Mutating a minibinder against a PilZ domain-containing protein

The target was a PilZ domain-containing protein from Desulfobulbaceae, possibly a single domain of it, with this sequence: MIQNEMTDKKTEKCRRSSRRVNKQVKLSISKLQYPMTNVDVNVGYTSNVSETGLCFATDELFKNGAILQLVVELVGWQHYLRTTAAIIDVQTASKPLTAVAEVVWSKKMTDNEEKYAVGVQFKDIYEDDLQAFKKFLRRMLDKKS

The starting design was a 71-residue minibinder with three helices: SEEILERLDIALGYLEWVVERRGFRVGVEAVAELLSEALGRPIEPPETEEELEALEEALRARRAELEREAQ

The site on the target combined strand residues, including I67, Q69, V100 and D124, with loop residues, including L32 to M36, K63 and Y126. The binder's first helix made most of the initial contacts, and its second and third helices also reached the target. All structures and binding outcomes described here were computed predictions, and none was measured in an assay.

The first variant changed V to S at position 26, in the binder's second helix, where valine lay against the target's D124. Were the binder to take on this mutation, the predicted result would be essentially no change in binding. Serine made no lasting contact, and the binder's Y14 and G27 lost their hydrogen bonds to D124. Perhaps in compensation, its R22 formed a salt bridge with D124 and leaned on the target's Y126. The starting design remained the running best.

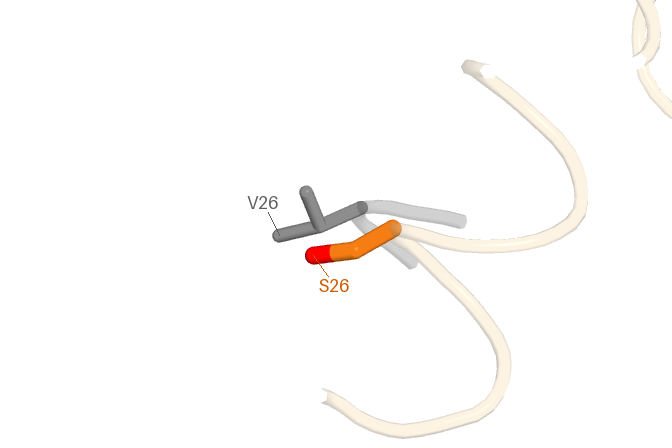
V to S at position 26, with the old binder laid onto the new pose and no target residue near enough to draw; close-ups show old side chains in gray, new ones in orange and target residues in blue. Each close-up shows one of several predicted models, with close polar atoms joined by dashes; the text counts only contacts that most of the models share.

The next variant changed I to E at position 4, a first-helix residue with no regular target contact. It was predicted to bind the target worse and was set aside. It could not be placed on the target with confidence. No lost contact at this position explained that, although a charge replacing a hydrophobic side chain may have disturbed the binder's own fold.

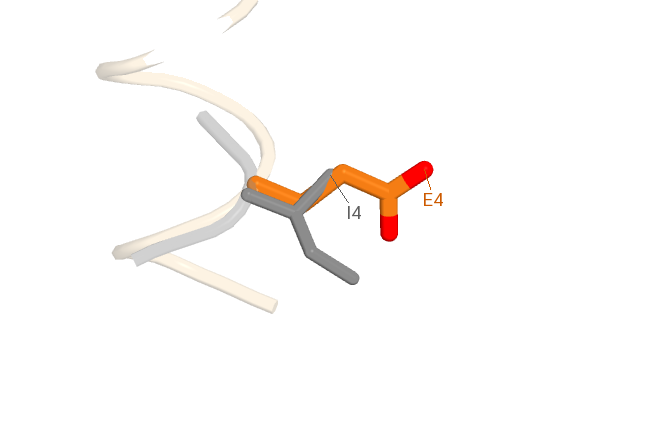
I to E at position 4, with no target residue near enough to draw.

R to L at position 21 altered a loop arginine just beyond the first helix, which hydrogen-bonded to the target's Q69. Introduced into this binder, the mutation was a predicted setback for binding and was not kept. The complex became uncertain, plausibly because a leucine side chain cannot form that hydrogen bond.

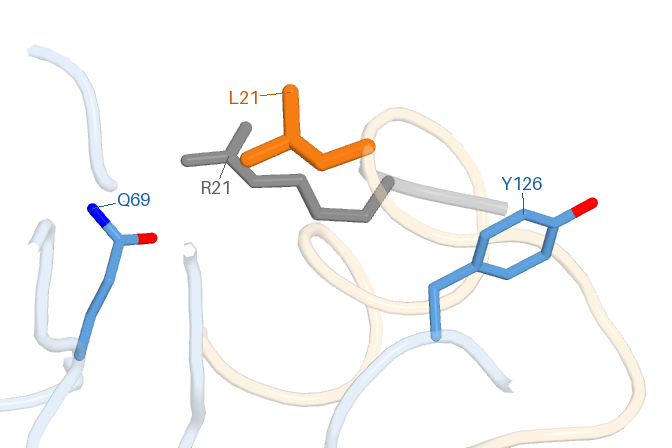
R to L at position 21, with target residues Q69 and Y126.

D to P at position 9 replaced a first-helix aspartate that rested on the target's Y34 and shared a backbone-to-backbone hydrogen bond with it. In summary, the prediction was a setback, and the mutation was dropped. No reliable binding arrangement emerged. Proline lacks an amide hydrogen and distorts helices, which may have added to any cost of removing the aspartate.

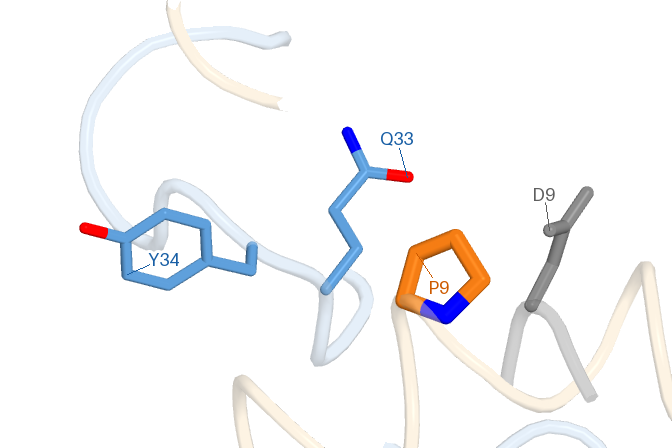
D to P at position 9, with target residues Q33 and Y34.

Three first-helix mutations came together: I to F at position 10, G to Q at position 13 and E to D at position 16. I10 had rested on the target's I67, G13 had grazed L32, Q33, Y34 and M36, and E16 had lain against Y34 and M36. The combination compromised predicted affinity and was discarded. Its position on the target was unresolved. Larger side chains at 10 and 13 may have crowded the interface, or the shorter acid at 16 may have fallen short, but their effects could not be separated.

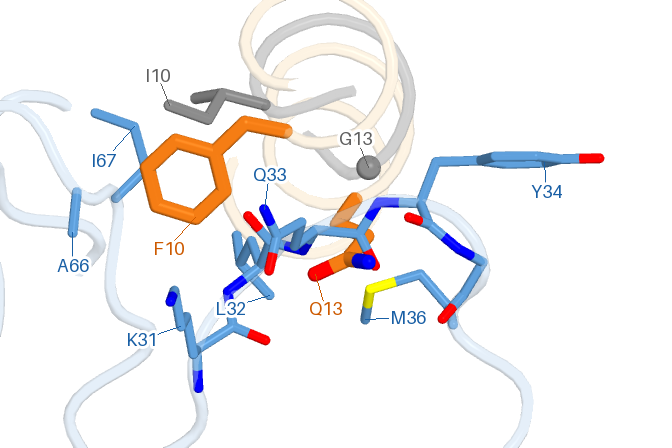
I to F at position 10 and G to Q at position 13, laid onto the earlier design's pose, with target residues K31 to M36, A66 and I67.

E to S at position 6 replaced a first-helix glutamate that formed a salt bridge with the target's K63. Should the binder carry this mutation, its affinity would be expected to fall, so the glutamate stayed. The variant found no dependable placement. Serine is short and uncharged, which suggested that the ion pair helped to locate this end of the helix.

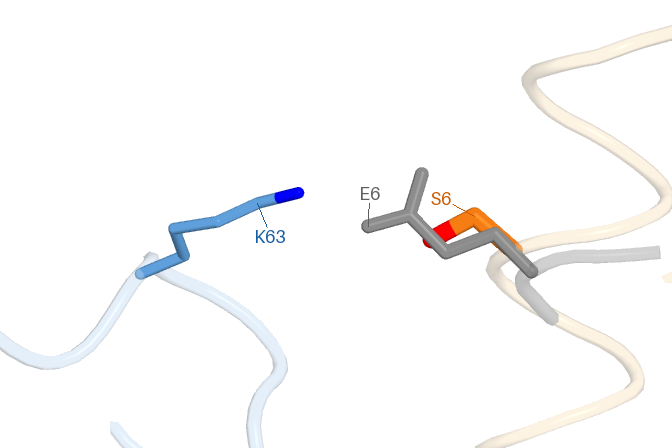
E to S at position 6, with target residue K63.

Another variant combined G to F at position 13, R to L at position 21 and R to E at position 63. G13 had skimmed the target's loop around Y34, R21 had bonded to Q69, and R63, in the third helix, had lain against Y34. Were the binder to take on all three, the predicted result would be a loss of binding, and none was retained. Again the complex was poorly defined. Phenylalanine may have been too bulky for the space at 13, but leucine at 21 had already been unfavorable alone, so the other two mutations could not be judged.

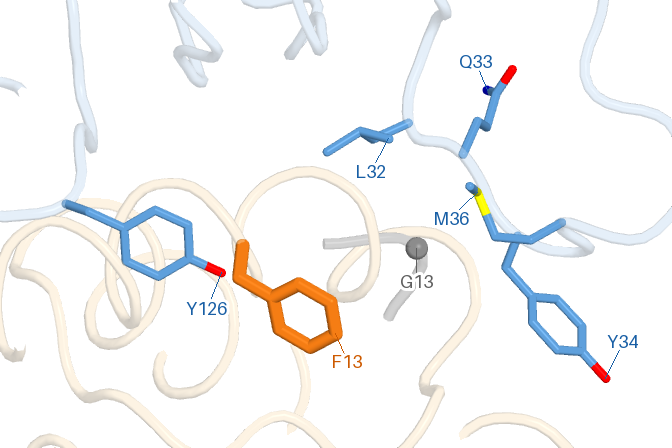
G to F at position 13, laid onto the earlier design's pose, with target residues L32, Q33, Y34, M36 and Y126.

D to M at position 9 returned to the aspartate that lay on the target's Y34 and bonded to its backbone. This variant was predicted to bind worse, leaving the starting design as the running best. It too lacked a trustworthy placement. Methionine suits helices and keeps its amide hydrogen, so backbone distortion could not readily account for both results here. The starting design may have depended on aspartate's small size or its charge.

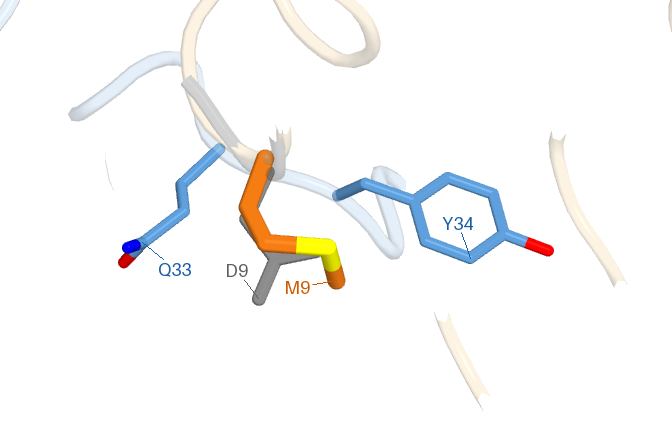
D to M at position 9, with target residues Q33 and Y34.

The next variant combined I to T at position 10, R to P at position 22 and V to S at position 26. I10 had touched the target's I67 and V26 its D124, while R22, in the loop, had no persistent contact. Introduced together, the mutations were a large predicted improvement for binding, and this variant became the running best. T10 still rested on I67, P22 stayed clear of the target, and S26 hydrogen-bonded to D124. The binder's R60 gained contact with Y34, while its Y14 lost the hydrogen bond to D124. Threonine may have suited a partly polar spot, and proline may have stiffened the loop. Serine alone had been neutral, but no single mutation could be credited.

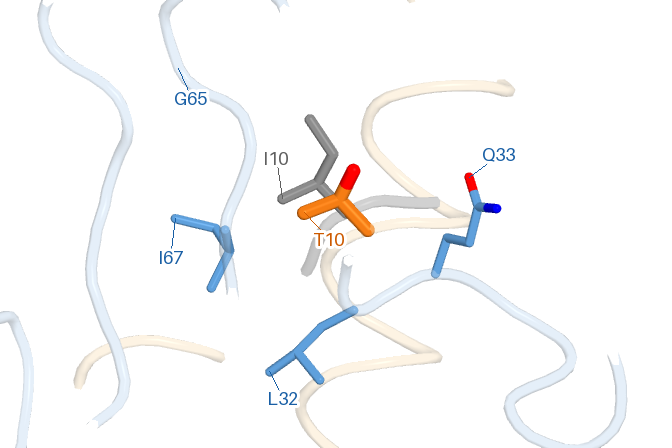
I to T at position 10, with target residues L32, Q33, G65 and I67.

Y to W at position 14 altered a first-helix aromatic residue seated on the target's L32, I67 and V100. In summary, the prediction was an improvement, and the mutation joined the running best. Tryptophan kept those contacts and also reached K123, although the binder's S26 lost its hydrogen bond to D124. The broader ring probably covered more of the hydrophobic patch and the aliphatic stem of the lysine.

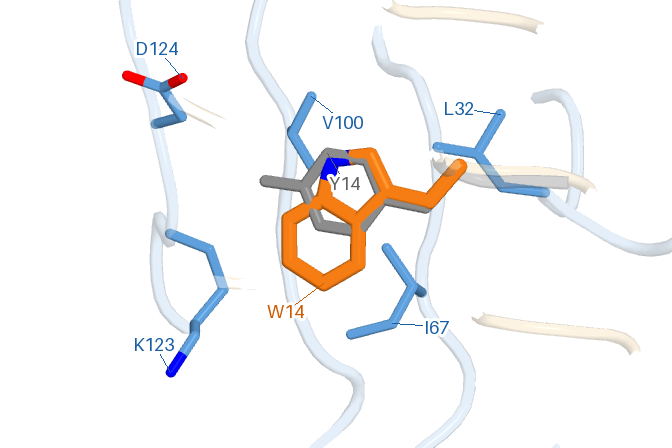
Y to W at position 14, with target residues L32, I67, V100, K123 and D124.

V to S at position 19, F to P at position 24 and I to V at position 43 were made together. V19, in the first helix, and I43, in a loop, had no regular target contacts, whereas the loop residue F24 lay against the target's T98, V100, D124, I125 and Y126 in the running best. The set compromised predicted affinity and was not adopted. None of the new residues held a contact. The binder's W14 gained a hydrogen bond to D124, but W17 left L32, and E16 lost Y34 and its bond to the backbone of M36. Removing the phenyl ring was a plausible cause, though this variant did not isolate it.

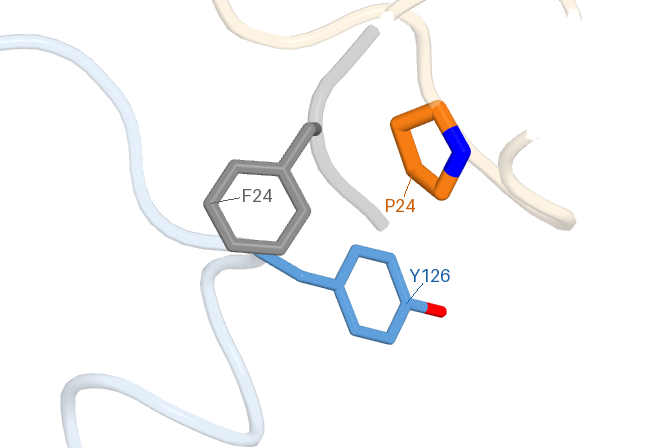
F to P at position 24, with the old binder laid onto the new pose and target residue Y126.

Another set comprised L to V at position 34, R to K at position 60 and R to I at position 63. The binder's L34, in the second helix, had just brushed the target's I67, and both third-helix arginines had lain against the target's Y34. Should the binder carry these mutations, its affinity would be expected to fall sharply, so they were left behind. K60 still reached Y34, but V34 and I63 made no lasting contact, and the binder's E16 lost hold of M36. A long cationic side chain can lie along an aromatic ring, so losing R63 may have mattered, as may placing β-branched residues in helices.

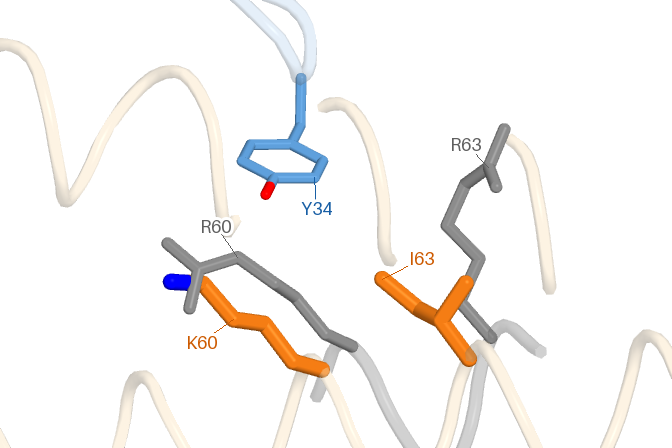
R to K at position 60 and R to I at position 63, with target residue Y34.

V to I at position 18 changed a first-helix residue that had no sustained contact with the target. Were the binder to take on this mutation, the predicted result would be an improvement in binding, and it was carried into the running best. Isoleucine also stayed off the target, and the binder's E16 lost contact with Y34. The contacts did not explain the gain; the extra carbon may have improved packing within the binder.

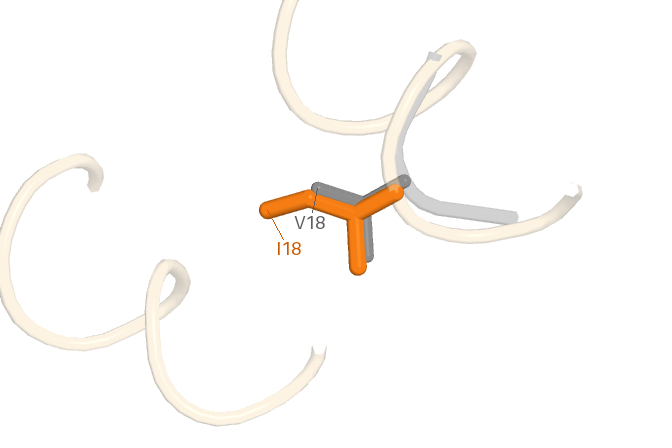
V to I at position 18, with no target residue near enough to draw.

E to A at position 20 changed another first-helix residue without a sustained target contact. This variant was predicted to bind far worse and was not kept. Alanine made no contact either, but the binder's F24 came away from the target's T98, V100 and D124, even as D9 gained contact with Y34 and W14 with D124. The glutamate may have helped indirectly to hold the neighboring loop in place.

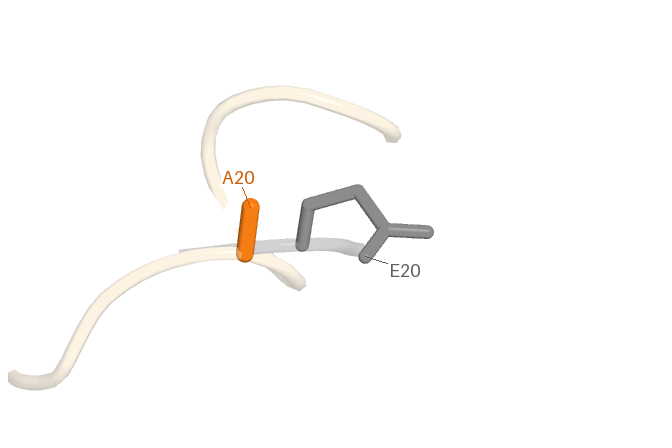
E to A at position 20, with no target residue near enough to draw.

F to P at position 24 was then made alone, replacing the loop phenylalanine that touched the target's T98, V100 and D124 to Y126. Introduced into this binder, it was a predicted setback for binding and was rejected. Proline only grazed the target's E127. The binder's T10 and W14 gained hydrogen bonds, to the L32 backbone and to D124, but E16 lost M36 and W17 lost L32. Both variants with proline here thus pointed to the value of the buried ring, although an altered loop shape may also have contributed.

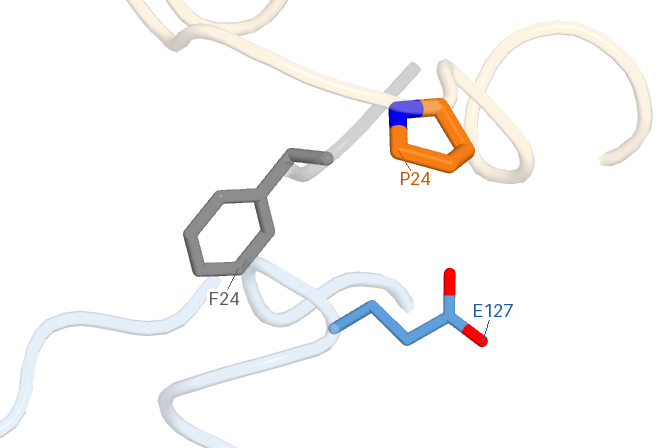
F to P at position 24, with target residue E127.

G to L at position 23 replaced a loop glycine that lightly touched the target's Y126. In summary, the prediction was a large setback, and the running best was unchanged. The variant could not be positioned reliably. Glycine permits backbone angles that leucine disfavors, so the loop may have lost its turn, or the new side chain may have crowded Y126.

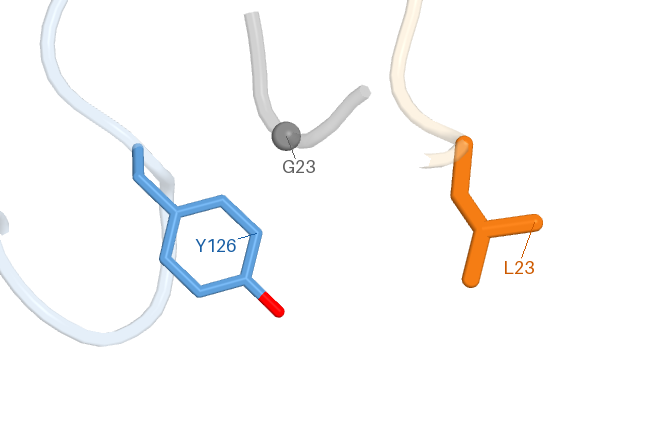
G to L at position 23, laid onto the earlier design's pose, with target residue Y126.

The best design overall carried T10, W14, I18, P22 and S26. It was predicted to bind far better than the starting design, with a confidently modelled interface, and had this sequence: SEEILERLDTALGWLEWIVERPGFRSGVEAVAELLSEALGRPIEPPETEEELEALEEALRARRAELEREAQ

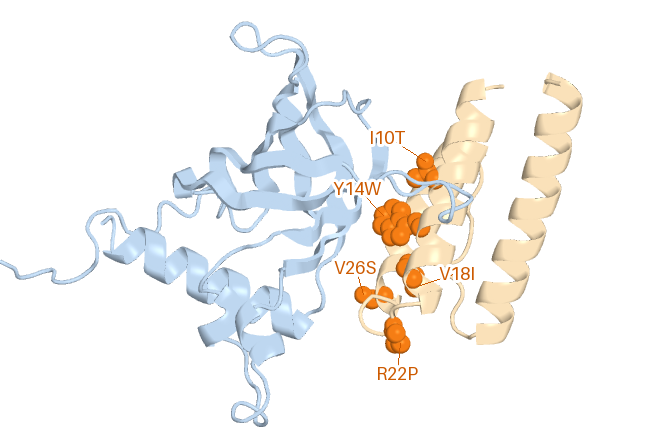
The final complex, with the target in pale blue, the binder in pale orange and side chains that differ from the start as orange spheres.

For this target, the predictions favored aromatic side chains over the largely hydrophobic center of the site. The binder's W14 covered L32, I67, V100 and K123; W17 covered L32, T98 and V100 while hydrogen-bonding to Q69; and F24 extended the cover toward I125 and Y126. Threonine at 10 sufficed against I67. Around this center, the favored design paired an acid at 6 with the target's K31 and K63, and placed D9, L12 and R63 by the target's Y34. Hydrogen bonds joined the binder's R7 and E16 to the backbones of G65 and M36, and the backbone of its G27 to D124.

The predictions also favored residues with little or no target contact, namely isoleucine at 4 and 18, glutamate at 20 and glycine at 23. They argued against serine at 6, proline or methionine at 9, leucine at 21 and proline at 24. Larger residues at 13 and replacements for R63 were suspect, but appeared only in combinations. Hydrogen bonds gained elsewhere did not offset lost aromatic packing in predicted binding.